The target was a subunit of a fungal SCF E3 ubiquitin ligase complex, with the sequence: MSSVHLLSSDNETFTVEKDVAERSVLIKNMLEDVGESDAPIPLPNVTAKILRKVIEWCEQHKNDPVVQDEQERRNTDIDEWDQKYMEVDQETLFDIILAANYLDIKPLLDVGCKTVANMIKGKSAEEIRRTFNITNDFTPEEEAQIKKENEWAEDR

The starting design was a 66-residue minibinder: RRRRRRRRRRRRRARLRAVFYIVAKYLIEMFPPSPYFRELARKLEDPNSVSTDSFPFIILRFVRRQ

Backbone model:
Amino acid sequence: MSSVHLLSSDNETFTVEKDVAERSVLIKNMLEDVGESDAPIPLPNVTAKILRKVIEWCEQHKNDPVVQDEQERRNTDIDEWDQKYMEVDQETLFDIILAANYLDIKPLLDVGCKTVANMIKGKSAEEIRRTFNITNDFTPEEEAQIKKENEWAEDR
Amino acid sequence: RRRRRRRRRRRRRARLRAVFYIVAKYLIEMFPPSPYFRELARKLEDPNSVSTDSFPFIILRFVRRQ
């Protein structure tokens, strides 16, 4: 059982099991290219706060089976542990998504993206703008097209 | 003059754009290929063709298709 040392953008060092760290394809590839080393792997785009959240997720899911058929992921369902994990403020949620993308942790990115999709689901344009503090700068044509496009999603 | 506040707002908008771009690309991967979703994907990858405010509505289109 071996350990990997990770260095956050704000210079905090984390020691994690190798199989936990290699849930990140980025880290796995770096370890394969560099070989055995005790030097910390710098992660200049991830703060210690966010790296702690990422490691927590990876430790909980380190024994999860690898999903080989991406069609099995064609829904927005999130398990109960992941739902609780994502009960964070919006800034933290966004930082987790950015970190999962940077580190190439697809299952974590999947949960983060589904969380955002669920926040958007069932909301009007104005509710979405308020939720994310977005300024409306659509042209009248874009507004009309969005309205038309949304009509196809109705069951009746 | 408080130019610092304007730079913080620009950074926040850029970050929000990056996040929604990532989410939209992920959702495109979830749907079967179609000319409609391919055109939306092209619009998302052109930083000059859509505003940051359009990304949540592109995401809504994908979610509602489910």
């Amino acid at each position: 059982m071996s350990s990997v040392h990770l260095l956050s953008s704000d210079n905090e060092t984390f020691t994690v099991e190798k199989d936990v760290a290699e849930r990140s394809v980025l880290i796995k590839n770096m370890l394969e290219d560099v070989g055995e080393s005790d030097a910390p792997i710098p992660l200049p785009n991830v703060t210690a706060k966010i790296l702690r959240k990422v490691i927590e997720w990876c430790e909980q899911h380190k024994n999860d089976p690898v999903v080989q058929d991406e069609q099995e992921r064609r829904n927005t369902d999130i398990d109960e542990w992941d739902q609780k994990y994502m009960e964070v403020d919006q800034e933290t949620l966004f930082d987790i998504i950015l970190a999962a993308n940077y580190l190439d942790i697809k299952p974590l990115l999947d949960v983060g993206c589904k969380t955002v999709a669920n926040m958007i689901k069932g909301k009007s344009a104005e509710e979405i703008r308020r939720t994310f503090n977005i300024t409306n700068d659509f042209t009248p044509e874009e507004e009309a097209q969005i309205k038309k496009e949304n009509e196809w999603a109705e069951d009746r | 003059r408080r130019r610092r506040r304007r730079r913080r707002r620009r950074r926040r908008r850029a970050r929000l754009r990056a996040v929604f771009y990532i989410v939209a690309k992920y959702l495109i991967e979830m749907f079967p290929p179609s000319p409609y979703f391919r055109e939306l994907a092209r619009k998302l990858e052109d930083p000059n063709s859509v505003s940051t405010d359009s990304f949540p509505f592109i995401i809504l289109r994908f979610v509602r298709r489910q």

All structures and binding effects described here came from computation, and none is an experimental observation.

The site was largely helical. Binder helix 1 lay along the target's nonpolar F94, I97, L98, L109, C113 and V116, with the acidic E91, D95, D110 and D137 around them. Binder helix 3 covered a second patch, which included target I120, A125, I128 and I134. Below, residues numbered up to 66 belong to the binder and higher numbers to the target. Each step mutated the parent sequence, meaning the best design up to that point.

Step 1 was R15->Y + F57->Q + R65->A. R15 had formed salt bridges with target E91 and D95, F57 had rested on A125, R129 and I146, and R65 had no stable partner. Predicted binding remained comparable, and the parent sequence was kept. Y15 preserved the packing on F94 and L98 and hydrogen-bonded to D95 and the E91 backbone, while Q57 reached only A125. The salt bridges at position 15 therefore seemed replaceable.

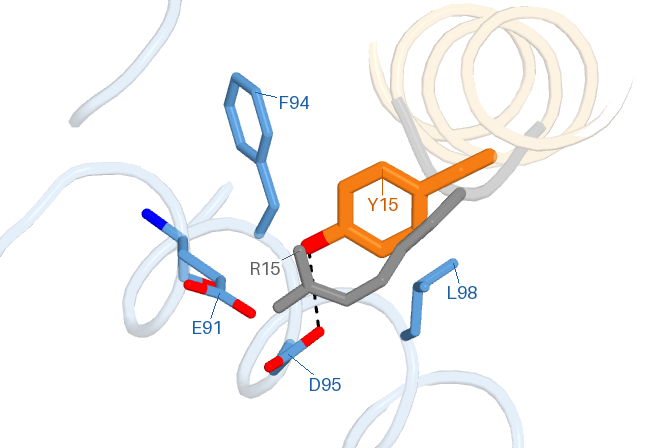
R15->Y, with the old side chain in gray, the new one in orange, and target E91, F94, D95 and L98 in blue. These views use one predicted model apiece and draw its polar contacts as dashes; the text counts only contacts that most of the models share.

Step 2 was R15->Y + Y26->T + V50->P + D53->A. R15 had paired with target E91 and D95, Y26 had hydrogen-bonded to D110, D53 had grazed I134 and F138, and V50 had been free of the target. The target was predicted to be bound better, and this became the parent sequence. Y15 behaved as before, T26 packed against L109 and C113, and in a shifted pose binder V23, L27 and M30 gained contacts. The smaller T26 may have let helix 1 settle closer, although no mutation was tested alone.

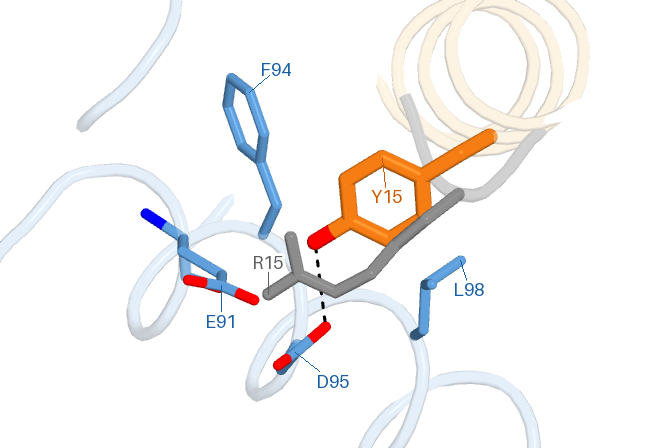
R15->Y beside target E91, F94, D95 and L98.

Step 3 was L60->I + R61->Q. L60 had sat against target I120 and I128, whereas R61 had no lasting contact. This binder was expected to bind less avidly than the parent sequence and was dropped. I60 kept the same partners and Q61 reached A153, so the contacts did not explain the loss.

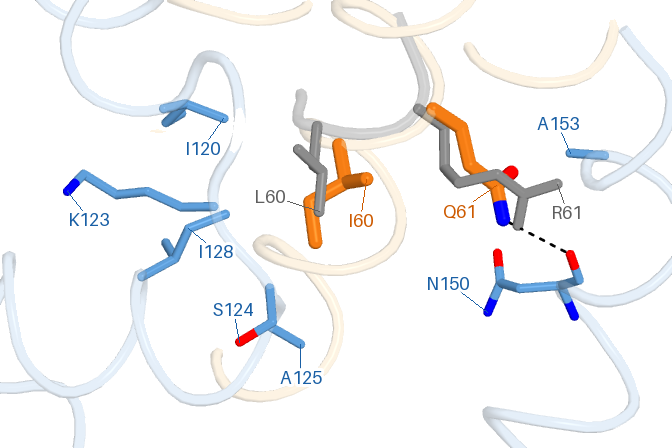
L60->I + R61->Q with target I120, I128 and A153.

Step 4 was R6->S + S54->A + L60->I. Of the old residues, only L60 had engaged the target, at I120 and I128. Computed binding deteriorated, and the parent sequence stood. The binder shifted, I60 traded I120 for A125, A54 met F138, and binder T26 left L109. Isoleucine branches nearer the backbone than leucine and perhaps fitted this particular parent less well.

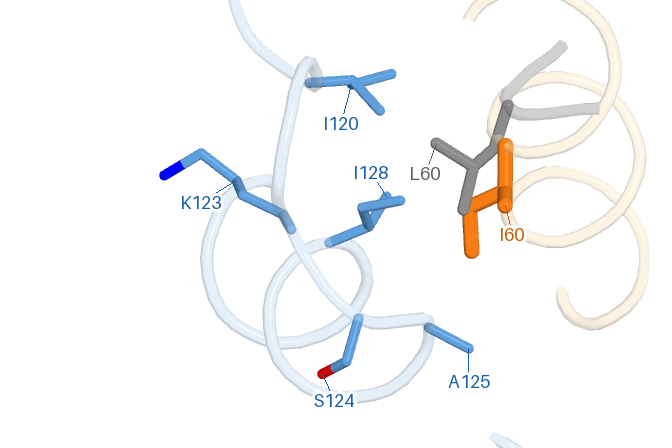
L60->I near target I120, A125 and I128.

Step 5 was F20->E + E39->R + S54->Q + R61->A. F20 had packed against target F94 and F132, and the others had no regular partners. The target was predicted to be bound worse, so the set was discarded. Q54 reached I146 and A61 reached W152 in an altered pose, but E20 held nothing. A carboxylate is costly to bury among aromatic rings, which made position 20 a plausible cause.

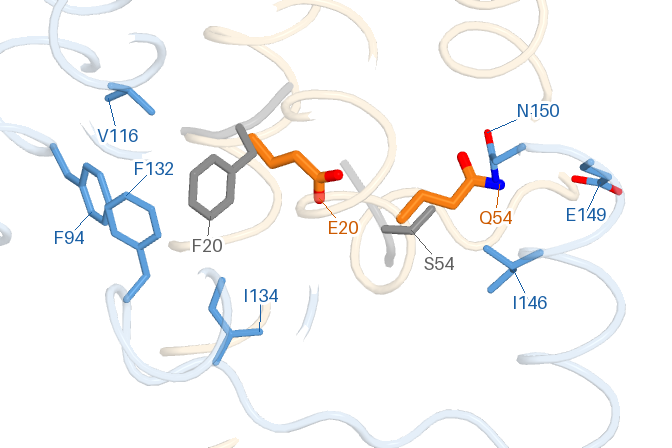
F20->E + S54->Q with target F94, F132 and I146.

Step 6 was I22->R + P32->W. I22 had lain against target N101 and L109, and the loop residue P32 against R74. The variant was expected to bind far less avidly and was rejected. R22 kept its neighbors and added a hydrogen bond to N101, while W32 engaged R156, but the pose moved and binder T26 lost L109. A charge beside L109, or the loss of a loop-stiffening proline, may have outweighed the new hydrogen bonds.

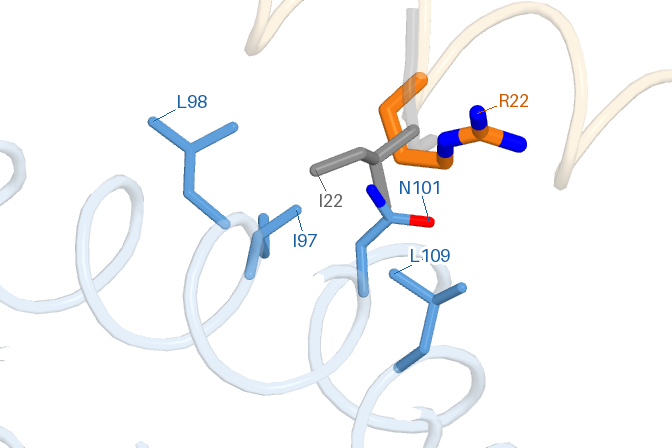
I22->R among target I97, L98, N101 and L109.

Step 7 was F20->L + Q66->D. F20 had contacted target F94 and F132, and Q66 had brushed N75 and T76. Modelled binding deteriorated, and neither mutation was kept. L20 touched I134 instead, D66 found no partner, and the repositioned binder lost packing at T26 and L60. Hydrophobicity alone may not have sufficed at position 20, since leucine has less reach than phenylalanine.

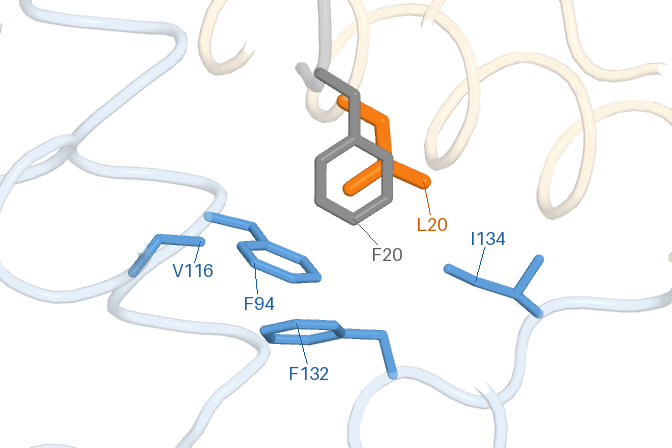
F20->L with target F94, V116, F132 and I134.

Step 8 was V23->M + P32->Y + R61->S + R65->L. V23 had nestled among target I97, C113 and V116, P32 had touched R74, and neither arginine had a firm contact. The prediction was that the target would be bound worse, leaving the parent sequence in place. M23 kept the same partners and S61 hydrogen-bonded to N150, but Y32 lost R74, and binder Y15 lost its bond to the E91 backbone. The longer methionine may have displaced helix 1, though the proline had again been removed as well.

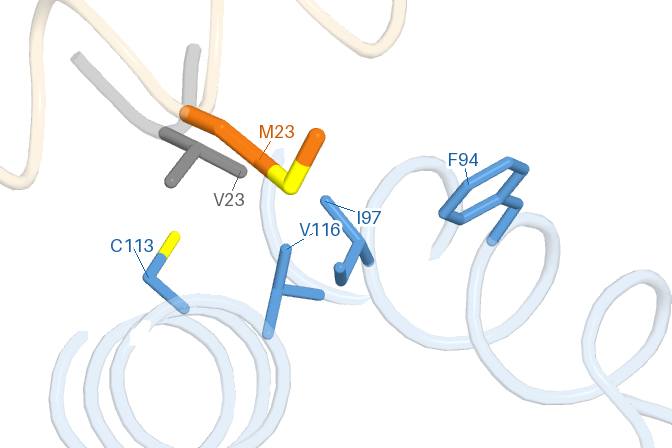
V23->M among target F94, I97, C113 and V116.

Step 9 was T52->S + P56->L + L60->I. P56 had leaned on target I134 and L60 on I120 and I128, while T52 had been unengaged. This binder was expected to bind more avidly and became the parent sequence. L56 and I60 both packed against I128, S52 skimmed D137, and binder F57 moved to Q145 and I146. Replacing a helical proline with leucine plausibly reseated helix 3. L60->I, present in two earlier losses, was at least tolerated in this company.

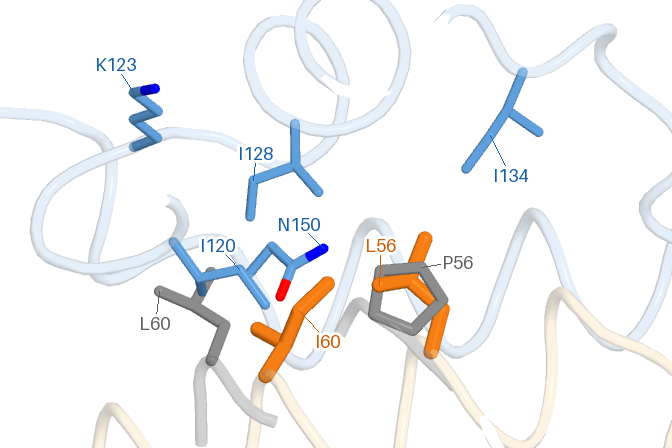
L60->I + P56->L with target I120, I128 and I134.

Step 10 was L56->E + R64->S. L56 had covered target I128, and R64 had hydrogen-bonded to N150 and the K123 backbone. Predicted binding deteriorated sharply, and the pair was dropped. E56 only grazed R129 and F138, and S64 made no stable contact. Both nonpolar packing and polar anchoring had gone from helix 3, and either loss could have been responsible.

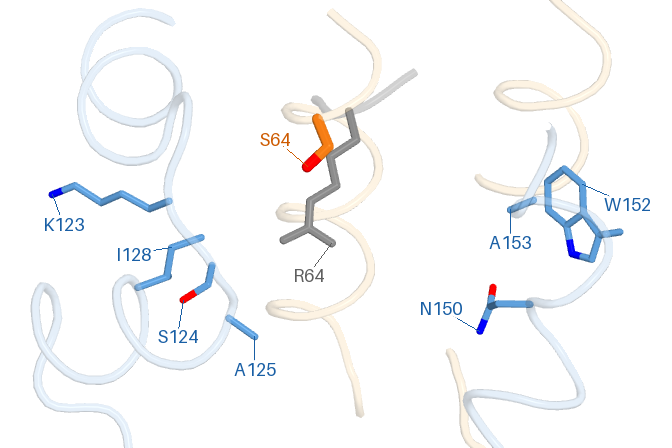
R64->S near target K123, I128 and N150.

Step 11 was V19->Q + V63->K. V19 had rested on target F94 and L98, and V63 on A117, I120 and K121. The target was predicted to be bound far worse, and the parent sequence was retained. The binder could not be placed reliably, so its new contacts were unknown. Longer, polar side chains probably fitted poorly in one or both of the nonpolar spots the valines had filled.

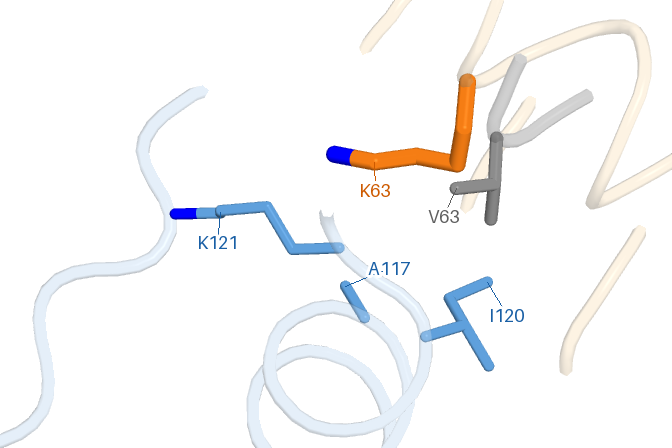
V63->K with target A117, I120 and K121.

Step 12 was L56->F + Q66->R. L56 had packed against target I128, and Q66 had lightly touched T76 and K121. The variant was expected to bind less avidly and was set aside. F56 spread over I128, R129 and I134, and R66 had no partner, while binder F57 lost Q145 and R61 lost its packing on E149. The ring may have been too bulky for its neighbors to stay in place.

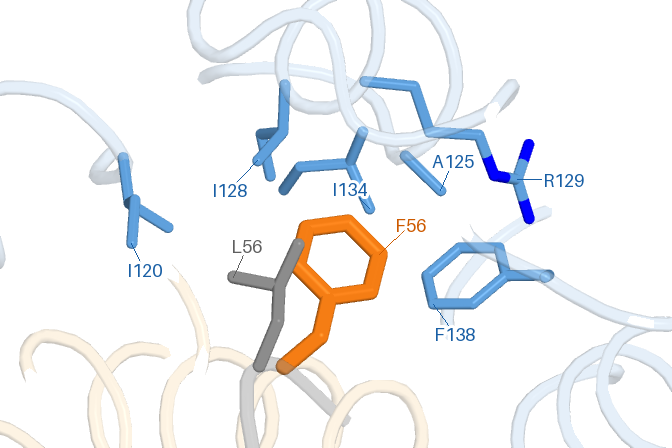
L56->F beside target I128, R129 and I134.

Step 13 was R13->Y + Y15->L + S52->K. R13 had formed a salt bridge with target D137, which S52 had just reached, and Y15 had bonded to E91 and D95 while covering F94 and L98. Computed binding deteriorated greatly, so nothing was carried forward. K52 took over the salt bridge, but Y13 was idle and L15 retained only L98. Losing tyrosine's combined packing and hydrogen bonding was a likely contributor.

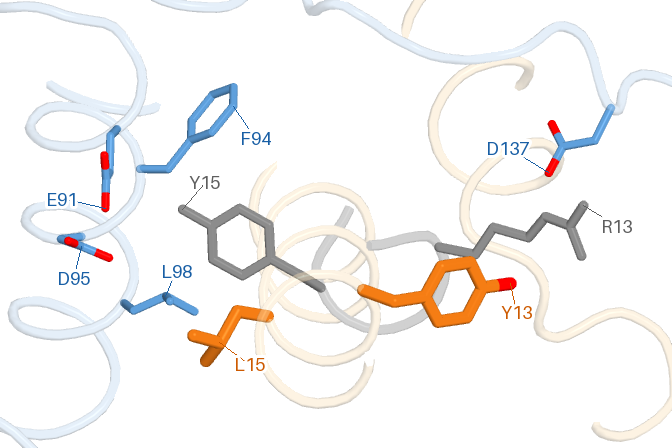
Y15->L + R13->Y with target E91, F94, D95, L98 and D137.

Step 14 was P50->N + F57->Q. P50 had sat in a loop without a target partner, and F57 had lain on Q145 and I146. The target was predicted to be bound better, and the variant became the parent sequence. Q57 packed against I146 and W152, binder A53 gained I146, and binder R12 paired with D137. Glutamine may have suited this partly polar edge, while N50, still without contacts, may have relaxed the loop.

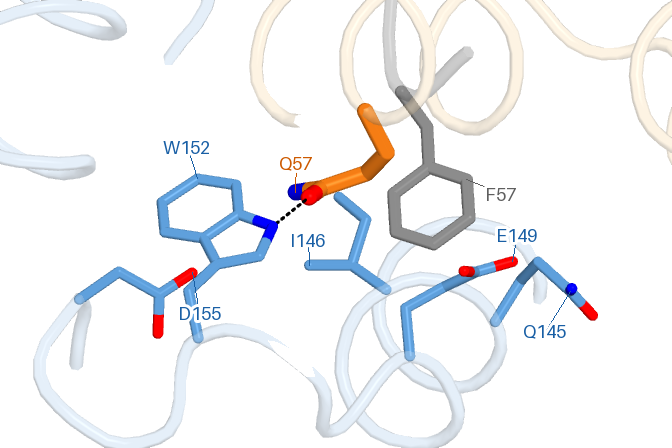
F57->Q near target Q145, I146 and W152.

Step 15 was S54->A + R61->Q. S54 had no persistent contact, and R61 had formed a salt bridge with target E149. The binder was expected to bind about as avidly as the parent sequence, which was kept. A54 remained unengaged and Q61 merely brushed E149, suggesting that the bridge had contributed little.

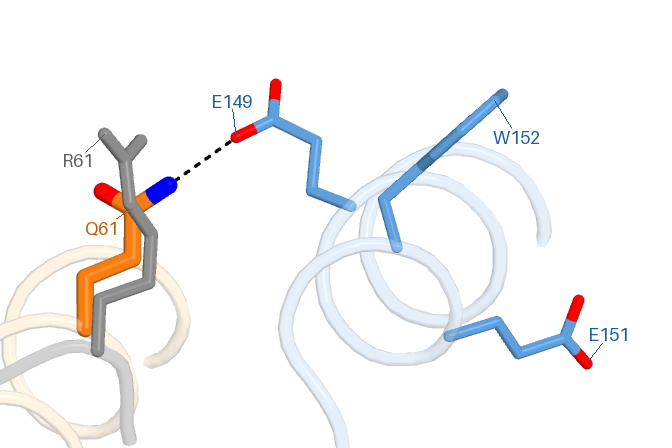
R61->Q with target E149, E151 and W152.

Step 16 was K43->R + R61->Q. K43, in helix 2, had grazed target E149, the partner of R61. Modelled binding remained comparable, and the parent sequence stayed. R43 still only grazed E149, Q61 skimmed W152, and binder I60 lost I120. The salt bridge again looked dispensable, as ion pairs open to water often are.

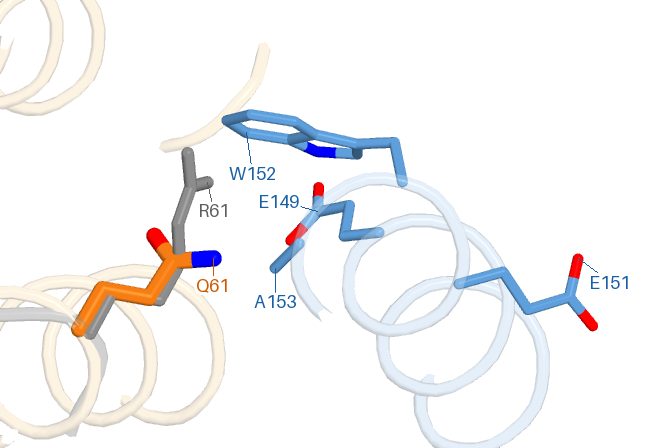
R61->Q beside target E149, W152 and A153.

Step 17 was F20->M + R61->Q. In this parent F20 had only faint contact with target F94, while R61 had paired with E149. The target was predicted to be bound about equally well, and the mutations were not adopted. M20 reached F94, F132 and I134, and Q61 hydrogen-bonded to E149, but the pose moved and binder R12 lost D137. Long, flexible and nonpolar, methionine seemed an adequate substitute for the ring.

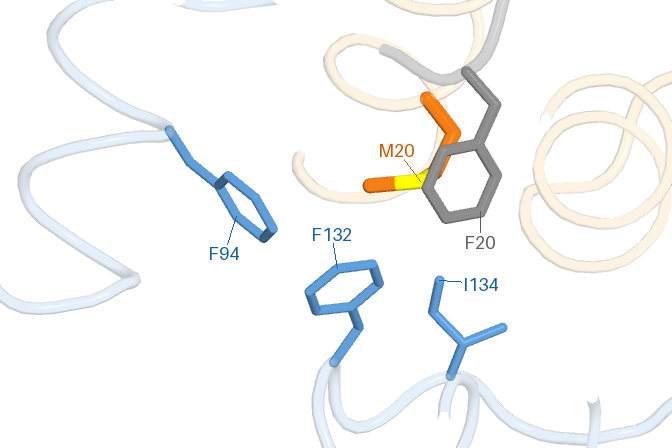
F20->M with target F94, F132 and I134.

Step 18 was K43->R + F62->I. K43 had marginal contact with target E149, and F62 had none that lasted. The variant was expected to bind about as avidly, so the parent sequence was unchanged. Neither new side chain engaged the target, although binder E29 gained a salt bridge with K106 and I60 lost I120. Both positions apparently lay outside the working interface.

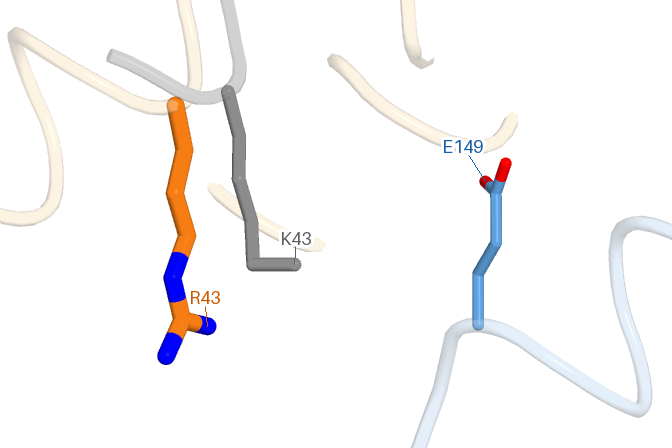
K43->R near target E149.

Step 19 was N50->P + S54->A + R65->A. None of the old residues had held the target steadily. Predicted binding deteriorated, and the variant was discarded. The new residues were equally unengaged, while binder Q57 gained a hydrogen bond to N150 and I60 lost I120, which did not explain the result. Because both alanines had appeared in neutral steps, suspicion fell on the proline and its effect on the loop.

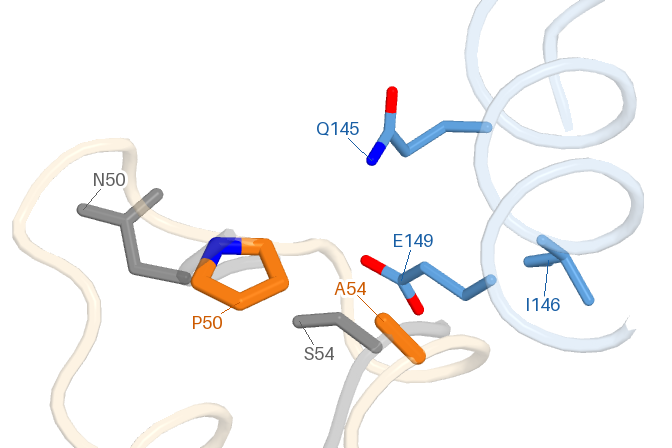
S54->A + N50->P with target Q145, I146 and E149.

The best design was the one from step 14, which was predicted to bind far better than the start, with a confidently modelled interface. It carried R15->Y + Y26->T + V50->N + T52->S + D53->A + P56->L + F57->Q + L60->I, giving the sequence: RRRRRRRRRRRRRAYLRAVFYIVAKTLIEMFPPSPYFRELARKLEDPNSNSSASFLQIIIRFVRRQ

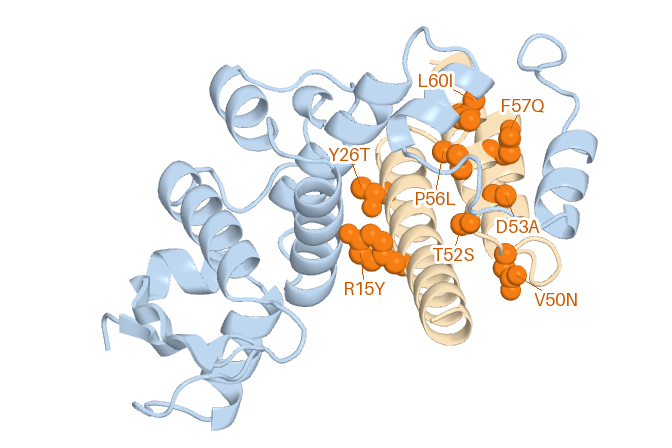
The whole final complex, with the target in pale blue, the binder in pale orange, and side chains that differ from the start as orange spheres.

Overall, the predictions favored two helices with closely fitted nonpolar faces and polar contacts at their margins, although mutations always came in groups and individual roles were inferred. On binder helix 1, they favored tyrosine at 15, to cover target F94 and L98 while bonding to D95. Compact side chains at 19, 22, 23 and 26 suited the target surface from F94 to V116, and position 20 accepted phenylalanine or methionine. On helix 3, they favored leucine at 56 and aliphatic residues at 59, 60 and 63, facing the patch around target I120, I128 and F132. These were accompanied by glutamine at 57 against I146 and W152, and arginine at 64 to reach the K123 backbone. In the loops, the better designs kept proline at 32, and the best had asparagine at 50.

Binder positions 43, 61 and 62 appeared tolerant of the substitutions in the neutral steps. What the predictions disfavored most was a set of mutations that put charged or polar residues into nonpolar positions (19, 20, 22, 56 or 63) or removed the hydrogen bonds at 15 or 64. Extra bulk at 23, 32 or 56 also accompanied weaker predicted binding, even when the larger side chain found new contacts.